Designing a nanobody against the phosphatase SixA

The target is SixA, a phosphohistidine phosphatase from Geovibrionaceae. The site spans helices and loops, and is rich in acidic side chains, with an arginine and several nonpolar residues among them.

Target sequence: MEKTGGKSLFNVRINQVNVMRQYFIRHAHAQERHEWEEDDMLRPLTAEGKRRMELAARRYFSMYPAPYHVVTSEAVRAMQTAEIVCGVTKGELVREPLLNPGADIACWLEAVKKLPGNTTTAFVGHEPDMTDFLSFYMAGSSMEIVLKKGSICHLENRHLVNLVQQKLLTD

Starting nanobody: QVQLVESGGGLVQVGGSLRLSCVVSGSDFDRYDVGWYRQAPGKRREMVADIRRRGKIEYAGSVKGRFTISRDNAKKTSYLQMNNVKPEDTGVYYCRLIGAKTYWGQGTQVTVSS

Modelled complex:
Amino acid sequence: MEKTGGKSLFNVRINQVNVMRQYFIRHAHAQERHEWEEDDMLRPLTAEGKRRMELAARRYFSMYPAPYHVVTSEAVRAMQTAEIVCGVTKGELVREPLLNPGADIACWLEAVKKLPGNTTTAFVGHEPDMTDFLSFYMAGSSMEIVLKKGSICHLENRHLVNLVQQKLLTD
Amino acid sequence: QVQLVESGGGLVQVGGSLRLSCVVSGSDFDRYDVGWYRQAPGKRREMVADIRRRGKIEYAGSVKGRFTISRDNAKKTSYLQMNNVKPEDTGVYYCRLIGAKTYWGQGTQVTVSS
């Protein structure tokens, strides 16, 4: 029986093969920032953004293993993206403030570290935080990566398997 | 208590230049994107320029090539350099911090005289 402190993230489901599988997803298309005068954390996805994200998630996770957990920033646009992915994959949605906009590499590392090294997890977050983290995580240095909204970066044991812009899954 | 103080506004002749500053206190400035917005009398507030914390920049089409946004994280300050100003640039200019929370400054008036 696993004994966890009161803030344990999961009763953990693990891969039968000793592989750490991670998906890093930039939130889907949201309403325009400059046209949204309320708190930016509340800015939601557009209807089209939701539709395209669902199509992309269905396509990608029909070909690759579904995440057991979908860990998301608390920004509404990220939570809505994570909810769509959970609807497709039946994964457990987990809110993680460490991924909120402005997260530095240390925040992202801490969030990723909460999970065992042999599970399958999706992380939903923001630019440029995610590409900053991914460059460090994969290469230990700066890399110029384009990660458009709704795109999926797929790692296994910290090695890049796929980086797929949403357009390739929906058009 | 996060405070944003804009300064550098005033009267400027058509074709002239003006530099606005936004000094931020009470926050981890490095974790926020900065936007500059303006509002003319009777009009909606509109984005002018935006600079992300990693330096990526976006301009409204009406100011591209004439205005330059920058930031100095050590001074917790963003600048908006306004060159070749036009009458339609008249308005109150606001800075905005965008991140885990959103903060607005009080605004500084820019008036372009012909």
């Amino acid at each position: 029986m696993e004994k966890t402190g009161g803030k344990s993230l999961f009763n953990v489901r693990i891969n039968q093969v000793n592989v750490m599988r991670q998906y890093f997803i930039r939130h889907a298309h949201a309403q325009e920032r400059h046209e949204w005068e309320e708190d930016d954390m509340l800015r939601p996805l557009t209807a089209e953004g939701k539709r395209r994200m669902e199509l992309a998630a269905r396509r990608y996770f029909s070909m690759y293993p579904a995440p057991y957990h979908v860990v998301t920033s608390e920004a509404v646009r990220a939570m809505q993206t994570a909810e769509i992915v959970c609807g497709v994959t039946k994964g457990e949605l987990v809110r993680e403030p460490l991924l909120n906009p402005g997260a530095d590499i240390a925040c992202w590392l801490e969030a990723v570290k909460k999970l065992p090294g042999n599970t399958t997890t999706a992380f939903v977050g923001h630019e440029p935080d995610m590409t900053d983290f991914l460059s460090f995580y994969m290469a230990g240095s700066s890399m110029e990566i384009v990660l458009k909204k709704g795109s999926i970066c797929h790692l296994e044991n910290r090695h890049l398997v796929n980086l797929v812009q949403q357009k390739l899954l929906t058009d | 208590q996060v405070q944003l103080v804009e300064s550098g506004g005033g009267l400027v002749q058509v074709g002239g230049s003006l530099r606005l500053s936004c000094v931020v206190s009470g926050s981890d400035f490095d974790r926020y994107d900065v936007g500059w917005y303006r509002q003319a009398p009777g009009k909606r507030r509109e984005m002018v320029a935006d600079i992300r914390r990693r330096g990526k920049i976006e301009y409204a089409g009406s100011v591209k090539g004439r205005f330059t946004i920058s930031r100095d994280n050590a001074k917790k300050t963003s600048y908006l350099q306004m060159n070749n100003v036009k009458p339609e640039d008249t308005g109150v200019y606001y800075c905005r911090l965008i991140g885990a929370k959103t903060y607005w400054g009080q605004g500084t008036q820019v008036t372009v005289s012909s």

Numbering runs sequentially along each chain, not by an antibody scheme. All structures and binding outcomes here come from computation, not experiment. Each candidate is built on and compared with the template, the best design so far.

We begin with leucine in place of Arg53, a CDR2 residue that rests against the target's Pro128 and forms a salt bridge with its Asp129. The result is a predicted loss. The complex cannot be modelled reliably, perhaps because leucine offers a nonpolar surface but no charge for the aspartate.

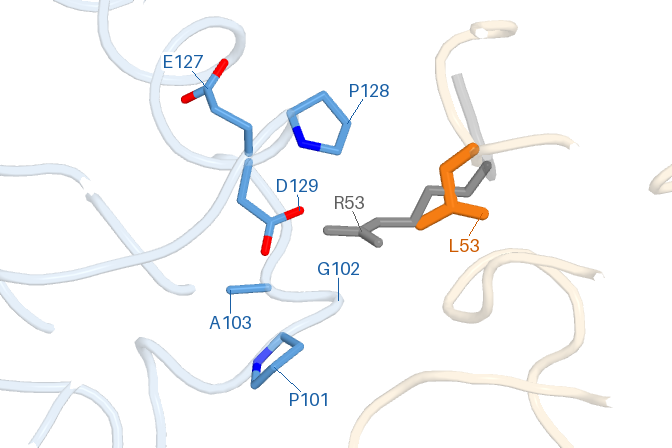
Leucine (orange) in place of Arg53 (gray), overlaid on the template's pose, with target residues including Pro128 and Asp129 in blue. Here and below, any dashes link polar atoms that lie close in one sampled model; the text goes by what most predictions agree on, which may be fewer bonds.

In CDR3, Thr102 hydrogen-bonds to the backbone of the target's Asp40. Putting serine in its place brings a predicted loss and an uncertain pose. Serine keeps the hydroxyl, so threonine's methyl group may help hold the local shape.

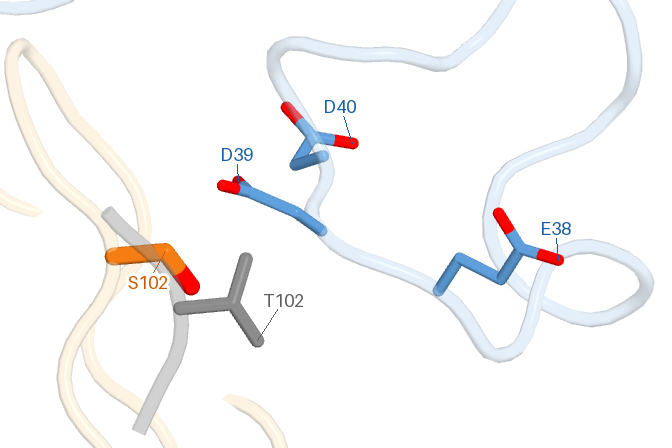
Serine in place of Thr102, near target Glu38, Asp39 and Asp40.

Next comes tryptophan in place of Arg31, which reaches from CDR1 to lie against the target's Gly102 and pair with its Asp104. A loss is predicted, with no dependable placement of the binder. A bulky, neutral ring is probably a poor substitute beside a carboxylate.

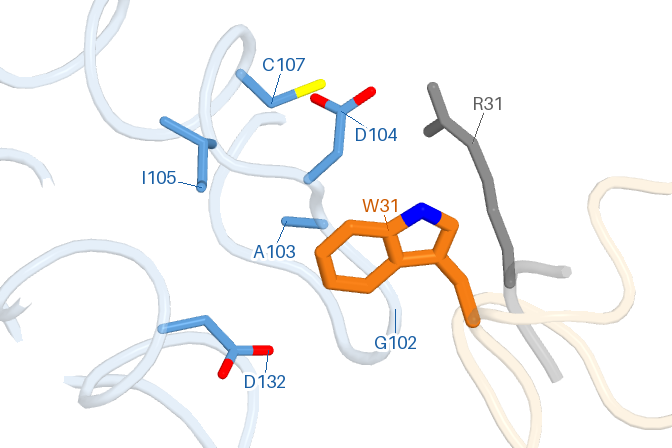
Tryptophan in place of Arg31, near target Gly102 and Asp104.

Histidine in place of Gly99 adds a side chain where CDR3 only grazes the target's Met41 and Pro101. This is a predicted loss. The binding geometry is unresolved; the ring may lack room, or the loop may need glycine's flexibility.

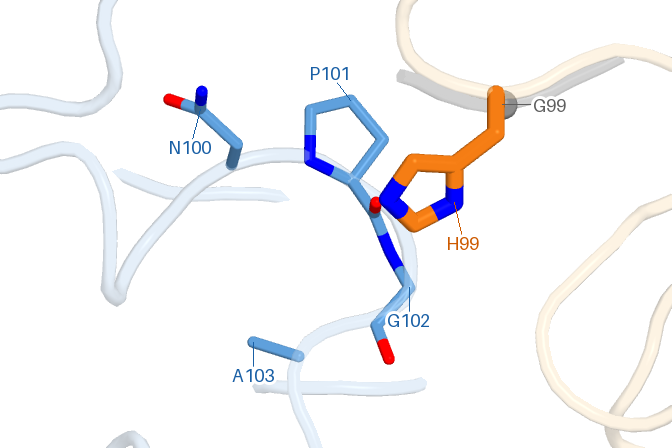
Histidine in place of Gly99, overlaid on the template's pose near target Asn100 and Pro101.

Asp50, in CDR2, forms a salt bridge with the target's Arg33. With leucine in its place, the candidate shows a predicted loss. No trustworthy complex emerges, plausibly because the arginine is deprived of a countercharge.

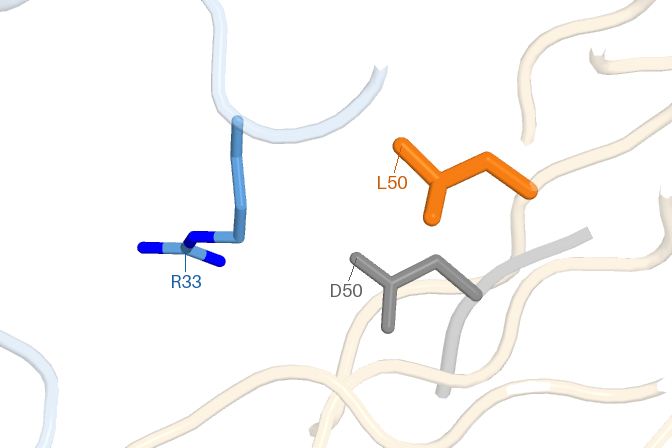
Leucine in place of Asp50, beside target Arg33.

The binder's Asp33, in CDR1, also pairs with target Arg33 and presses against it. Leucine in its place gives a predicted loss too, and the pose is in doubt. Apparently neither aspartate can cover for the other.

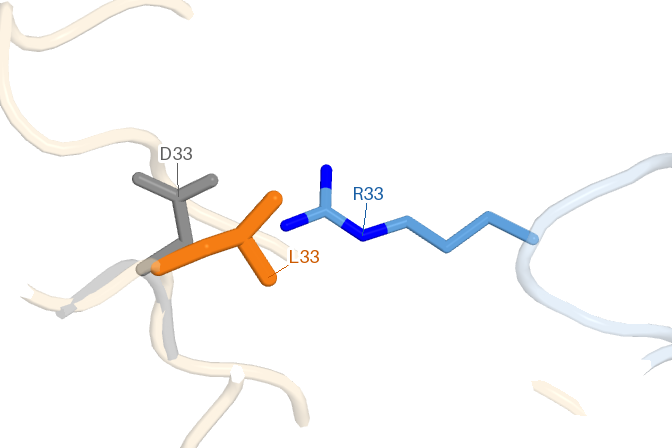
Leucine in place of Asp33, overlaid on the template's pose beside target Arg33.

Now consider leucine in place of Ile98, a CDR3 residue nestled against the target's Arg33 and Asp40. The prediction is a loss, without a reliable pose. Since the two side chains are isomers, branching probably matters here as well as hydrophobicity.

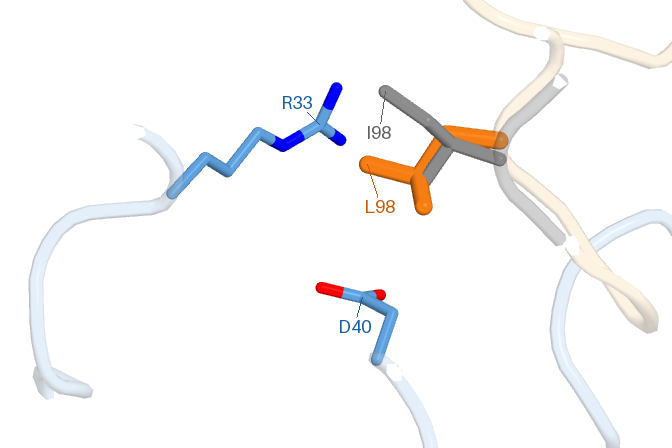
Leucine in place of Ile98, beside target Arg33 and Asp40.

Aspartate in place of Thr102 puts a charge on the residue that hydrogen-bonds to the target's Asp40 backbone. The outcome is a predicted gain, and this candidate becomes the template. Asp102 gives up that bond and sits against target Asp39, a like-charge pairing that does not explain the gain. Elsewhere, framework Arg44 acquires a salt bridge with target Glu37, while the binder's Glu58 approaches target Glu32. A small shift in the binder's seating may be responsible.

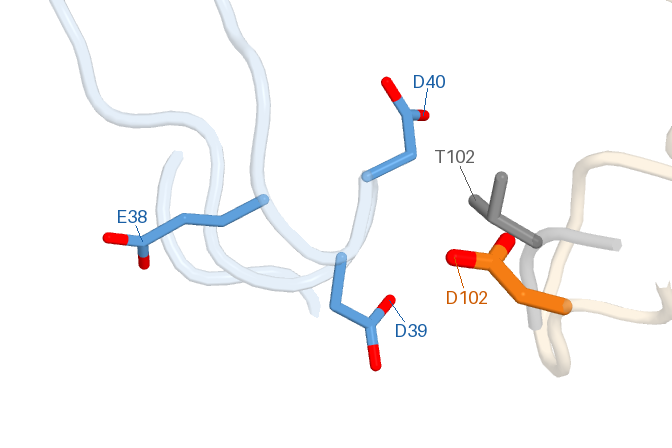
Aspartate in place of Thr102, near target Glu38, Asp39 and Asp40.

Ala100, in CDR3, brushes the target's Met41, Asn100 and Pro101. Proline in its place produces a large predicted loss. It settles against target Pro101, and the binder's Glu58 no longer lies near target Glu32. Neither looks harmful, so the cost may lie in proline's constraint on the loop backbone.

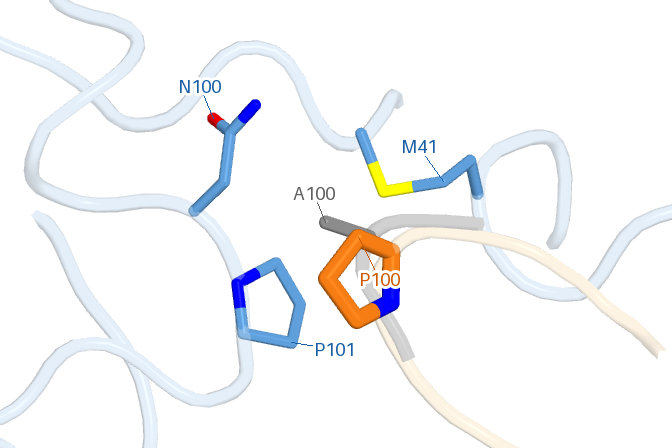
Proline in place of Ala100, near target Met41, Asn100 and Pro101.

The following candidate has histidine in place of Asp102, the neighbour of the target's Asp39. A large loss is predicted, and the binder finds no convincing position. Removing an apparent repulsion does not help, possibly because the ring is too big.

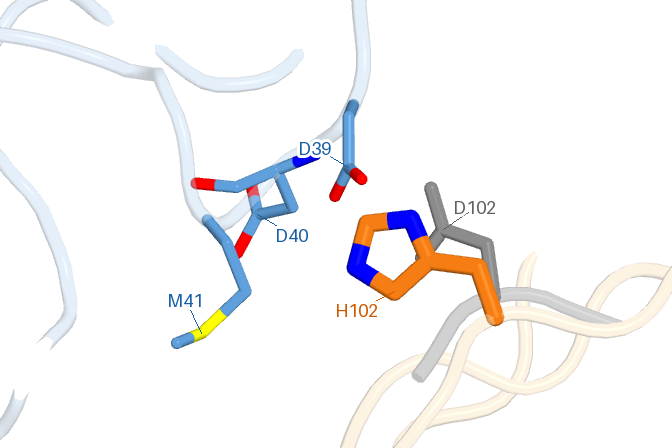
Histidine in place of Asp102, overlaid on the template's pose near target Asp39 and Asp40.

Lysine in place of Asp102 reverses the charge facing target Asp39. This too is a large predicted loss, with an unreliable pose. Simple charge matching cannot account for it; the position may need a short side chain of a particular shape.

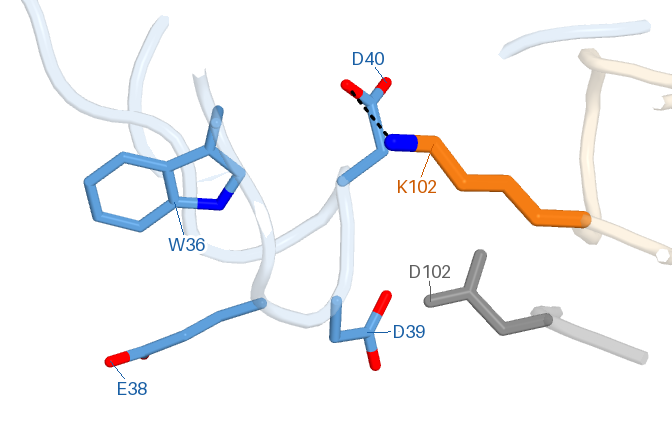
Lysine in place of Asp102, near target Glu38, Asp39 and Asp40.

Two changes now come together: leucine in place of Arg31, which in this template lies against target Gly102, and tyrosine in place of Ala100, which skims target Met41, Asn100 and Pro101. The pair gives a large predicted loss and no credible complex. Either the missing charge or the added bulk could be responsible.

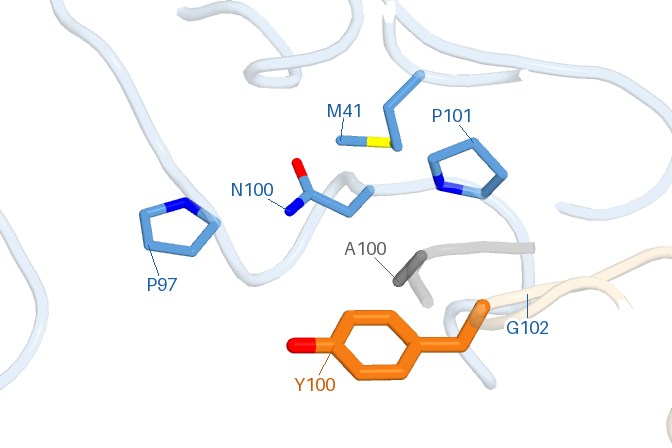
Tyrosine in place of Ala100, near target Met41, Asn100 and Pro101.

Arg52, in CDR2, leans on the target's Arg33, bringing positive charges together. Glutamate in its place yields a predicted gain and joins Asp102 in the template. Glu52 makes no lasting contact with the target, so the benefit probably comes from relieving repulsion rather than from a new salt bridge.

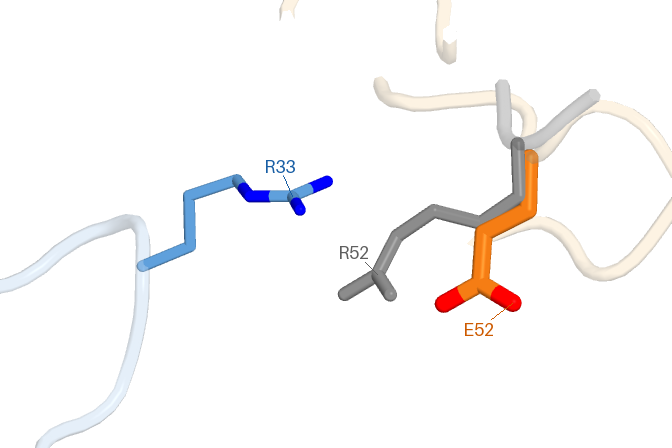
Glutamate in place of Arg52, beside target Arg33.

Valine in place of Arg54 alters a CDR2 residue that touches the target's Pro128 and forms a salt bridge with its Asp132. Here the predicted loss is large. Valine keeps the proline contact but not the bridge. The binder's Arg31 now rests on target Asp104 and its Asp50 on target Arg33, while its Lys56 nears the like-charged target Lys149. The lost bridge and new repulsion may contribute, as may valine's stiff, branched shape.

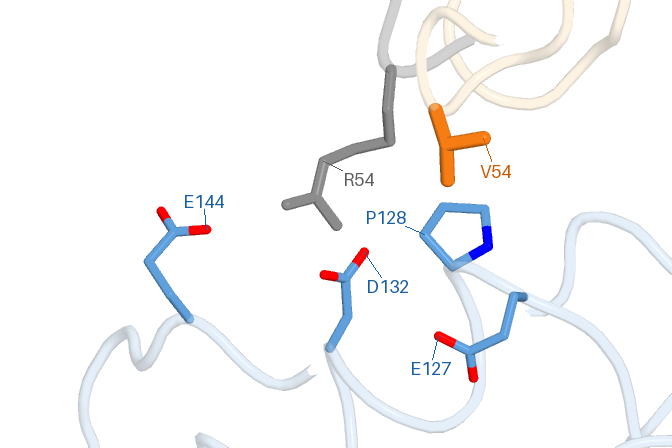
Valine in place of Arg54, near target Pro128 and Asp132.

Another candidate combines glycine in place of Arg54, the partner of target Pro128 and Asp132, with histidine in place of Glu58, which lies near the like-charged target Glu32. Together they bring a predicted gain, and both enter the template. Gly54 has only a glancing contact with Pro128, His58 has no persistent contact, and the binder's Arg53 now also lies against target Pro101. The Asp132 bridge is therefore dispensable here. Extra freedom for CDR2 or reduced repulsion could explain the gain, but the two changes cannot be separated.

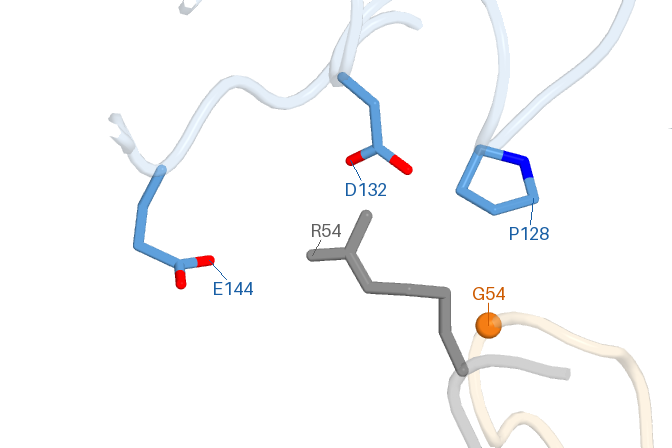
Glycine in place of Arg54, near target Pro128 and Asp132.

Arg53 now contacts the target's Pro101, Gly102 and Pro128, hydrogen-bonds to the backbone of its Glu127, and pairs with its Asp129. Histidine in its place leads to a large predicted loss. The pose becomes uncertain, likely because a shorter, mostly neutral side chain cannot serve all these partners.

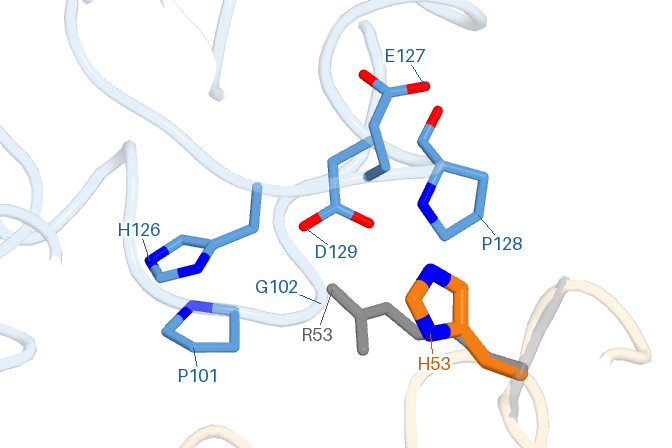
Histidine in place of Arg53, overlaid on the template's pose near target Pro101, Glu127, Pro128 and Asp129.

Lysine in place of Gly54 puts a long side chain where the binder hardly meets target Pro128. The candidate shows a large predicted loss. Lysine contacts Pro128 and restores the bridge to target Asp132, but the binder's Arg53 loses its hold on target Pro101 and Gly102. A side chain at position 54 seems to cost more in the seating of Arg53 than a salt bridge repays.

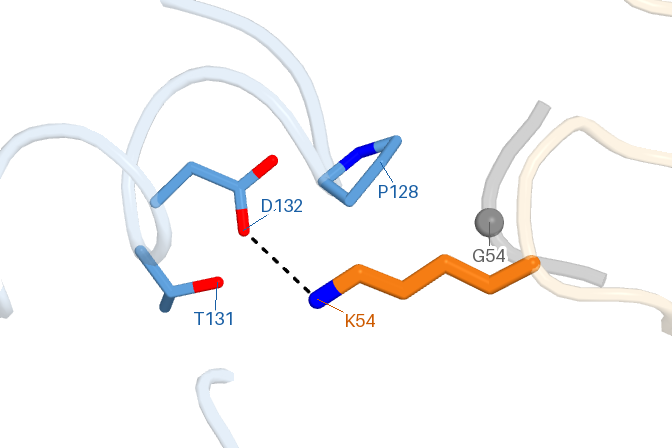
Lysine in place of Gly54, near target Pro128 and Asp132.

Threonine in place of Asp50, a partner of target Arg33, is paired with methionine in place of Arg53, which engages target Pro101, Gly102 and Glu127 through Asp129. The predicted loss is large, and no pose is well supported. Each change removes a salt-bridging charge, though their separate costs are unknown.

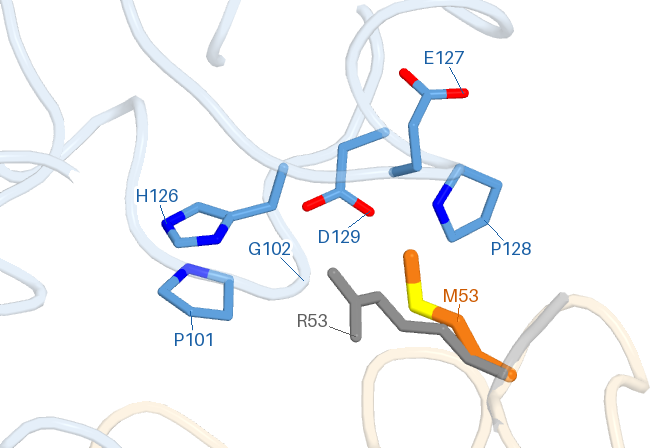
Methionine in place of Arg53, overlaid on the template's pose near target Pro101, Glu127, Pro128 and Asp129.

The best design overall carries Glu52, Gly54, His58 and Asp102. It shows a large predicted gain over the starting nanobody, and its interface is modelled with confidence.

Final nanobody: QVQLVESGGGLVQVGGSLRLSCVVSGSDFDRYDVGWYRQAPGKRREMVADIERGGKIHYAGSVKGRFTISRDNAKKTSYLQMNNVKPEDTGVYYCRLIGAKDYWGQGTQVTVSS

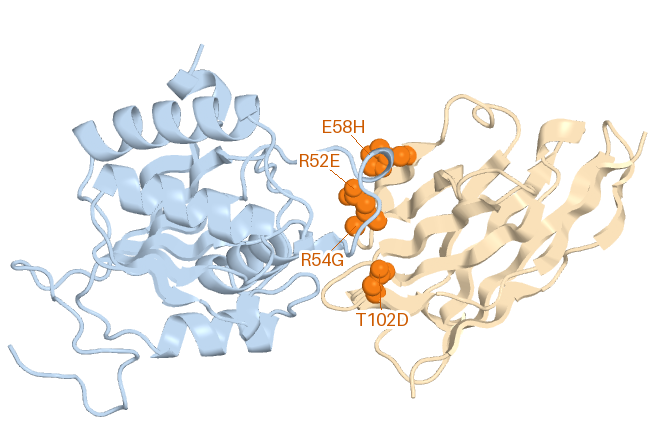
The final complex, with the target pale blue, the binder pale orange and side chains that differ from the start as orange spheres.

The predictions favor a binder that meets the target's Arg33 with aspartates at positions 33 and 50, isoleucine at 98, and glutamate rather than arginine at 52. They favor arginine at 53, spanning target Pro101, Gly102 and Glu127 through Asp129, and arginine at 31, paired with target Asp104. Supporting contacts, not tested by any change, join the binder's Arg44 to target Glu37, its Met47 to target Arg33 and His34, and its Arg96 to the backbone of target Glu38.

They also favor small residues in the loops: glycine at 54, adopted along with His58, glycine at 99, alanine at 100, and aspartate at 102 despite its acidic neighbour. What they disfavor is trading the charges at 31, 33, 50 or 53 for nonpolar side chains, stiffening or crowding CDR3, and placing lysine at 54 or 102 merely because a target aspartate is nearby.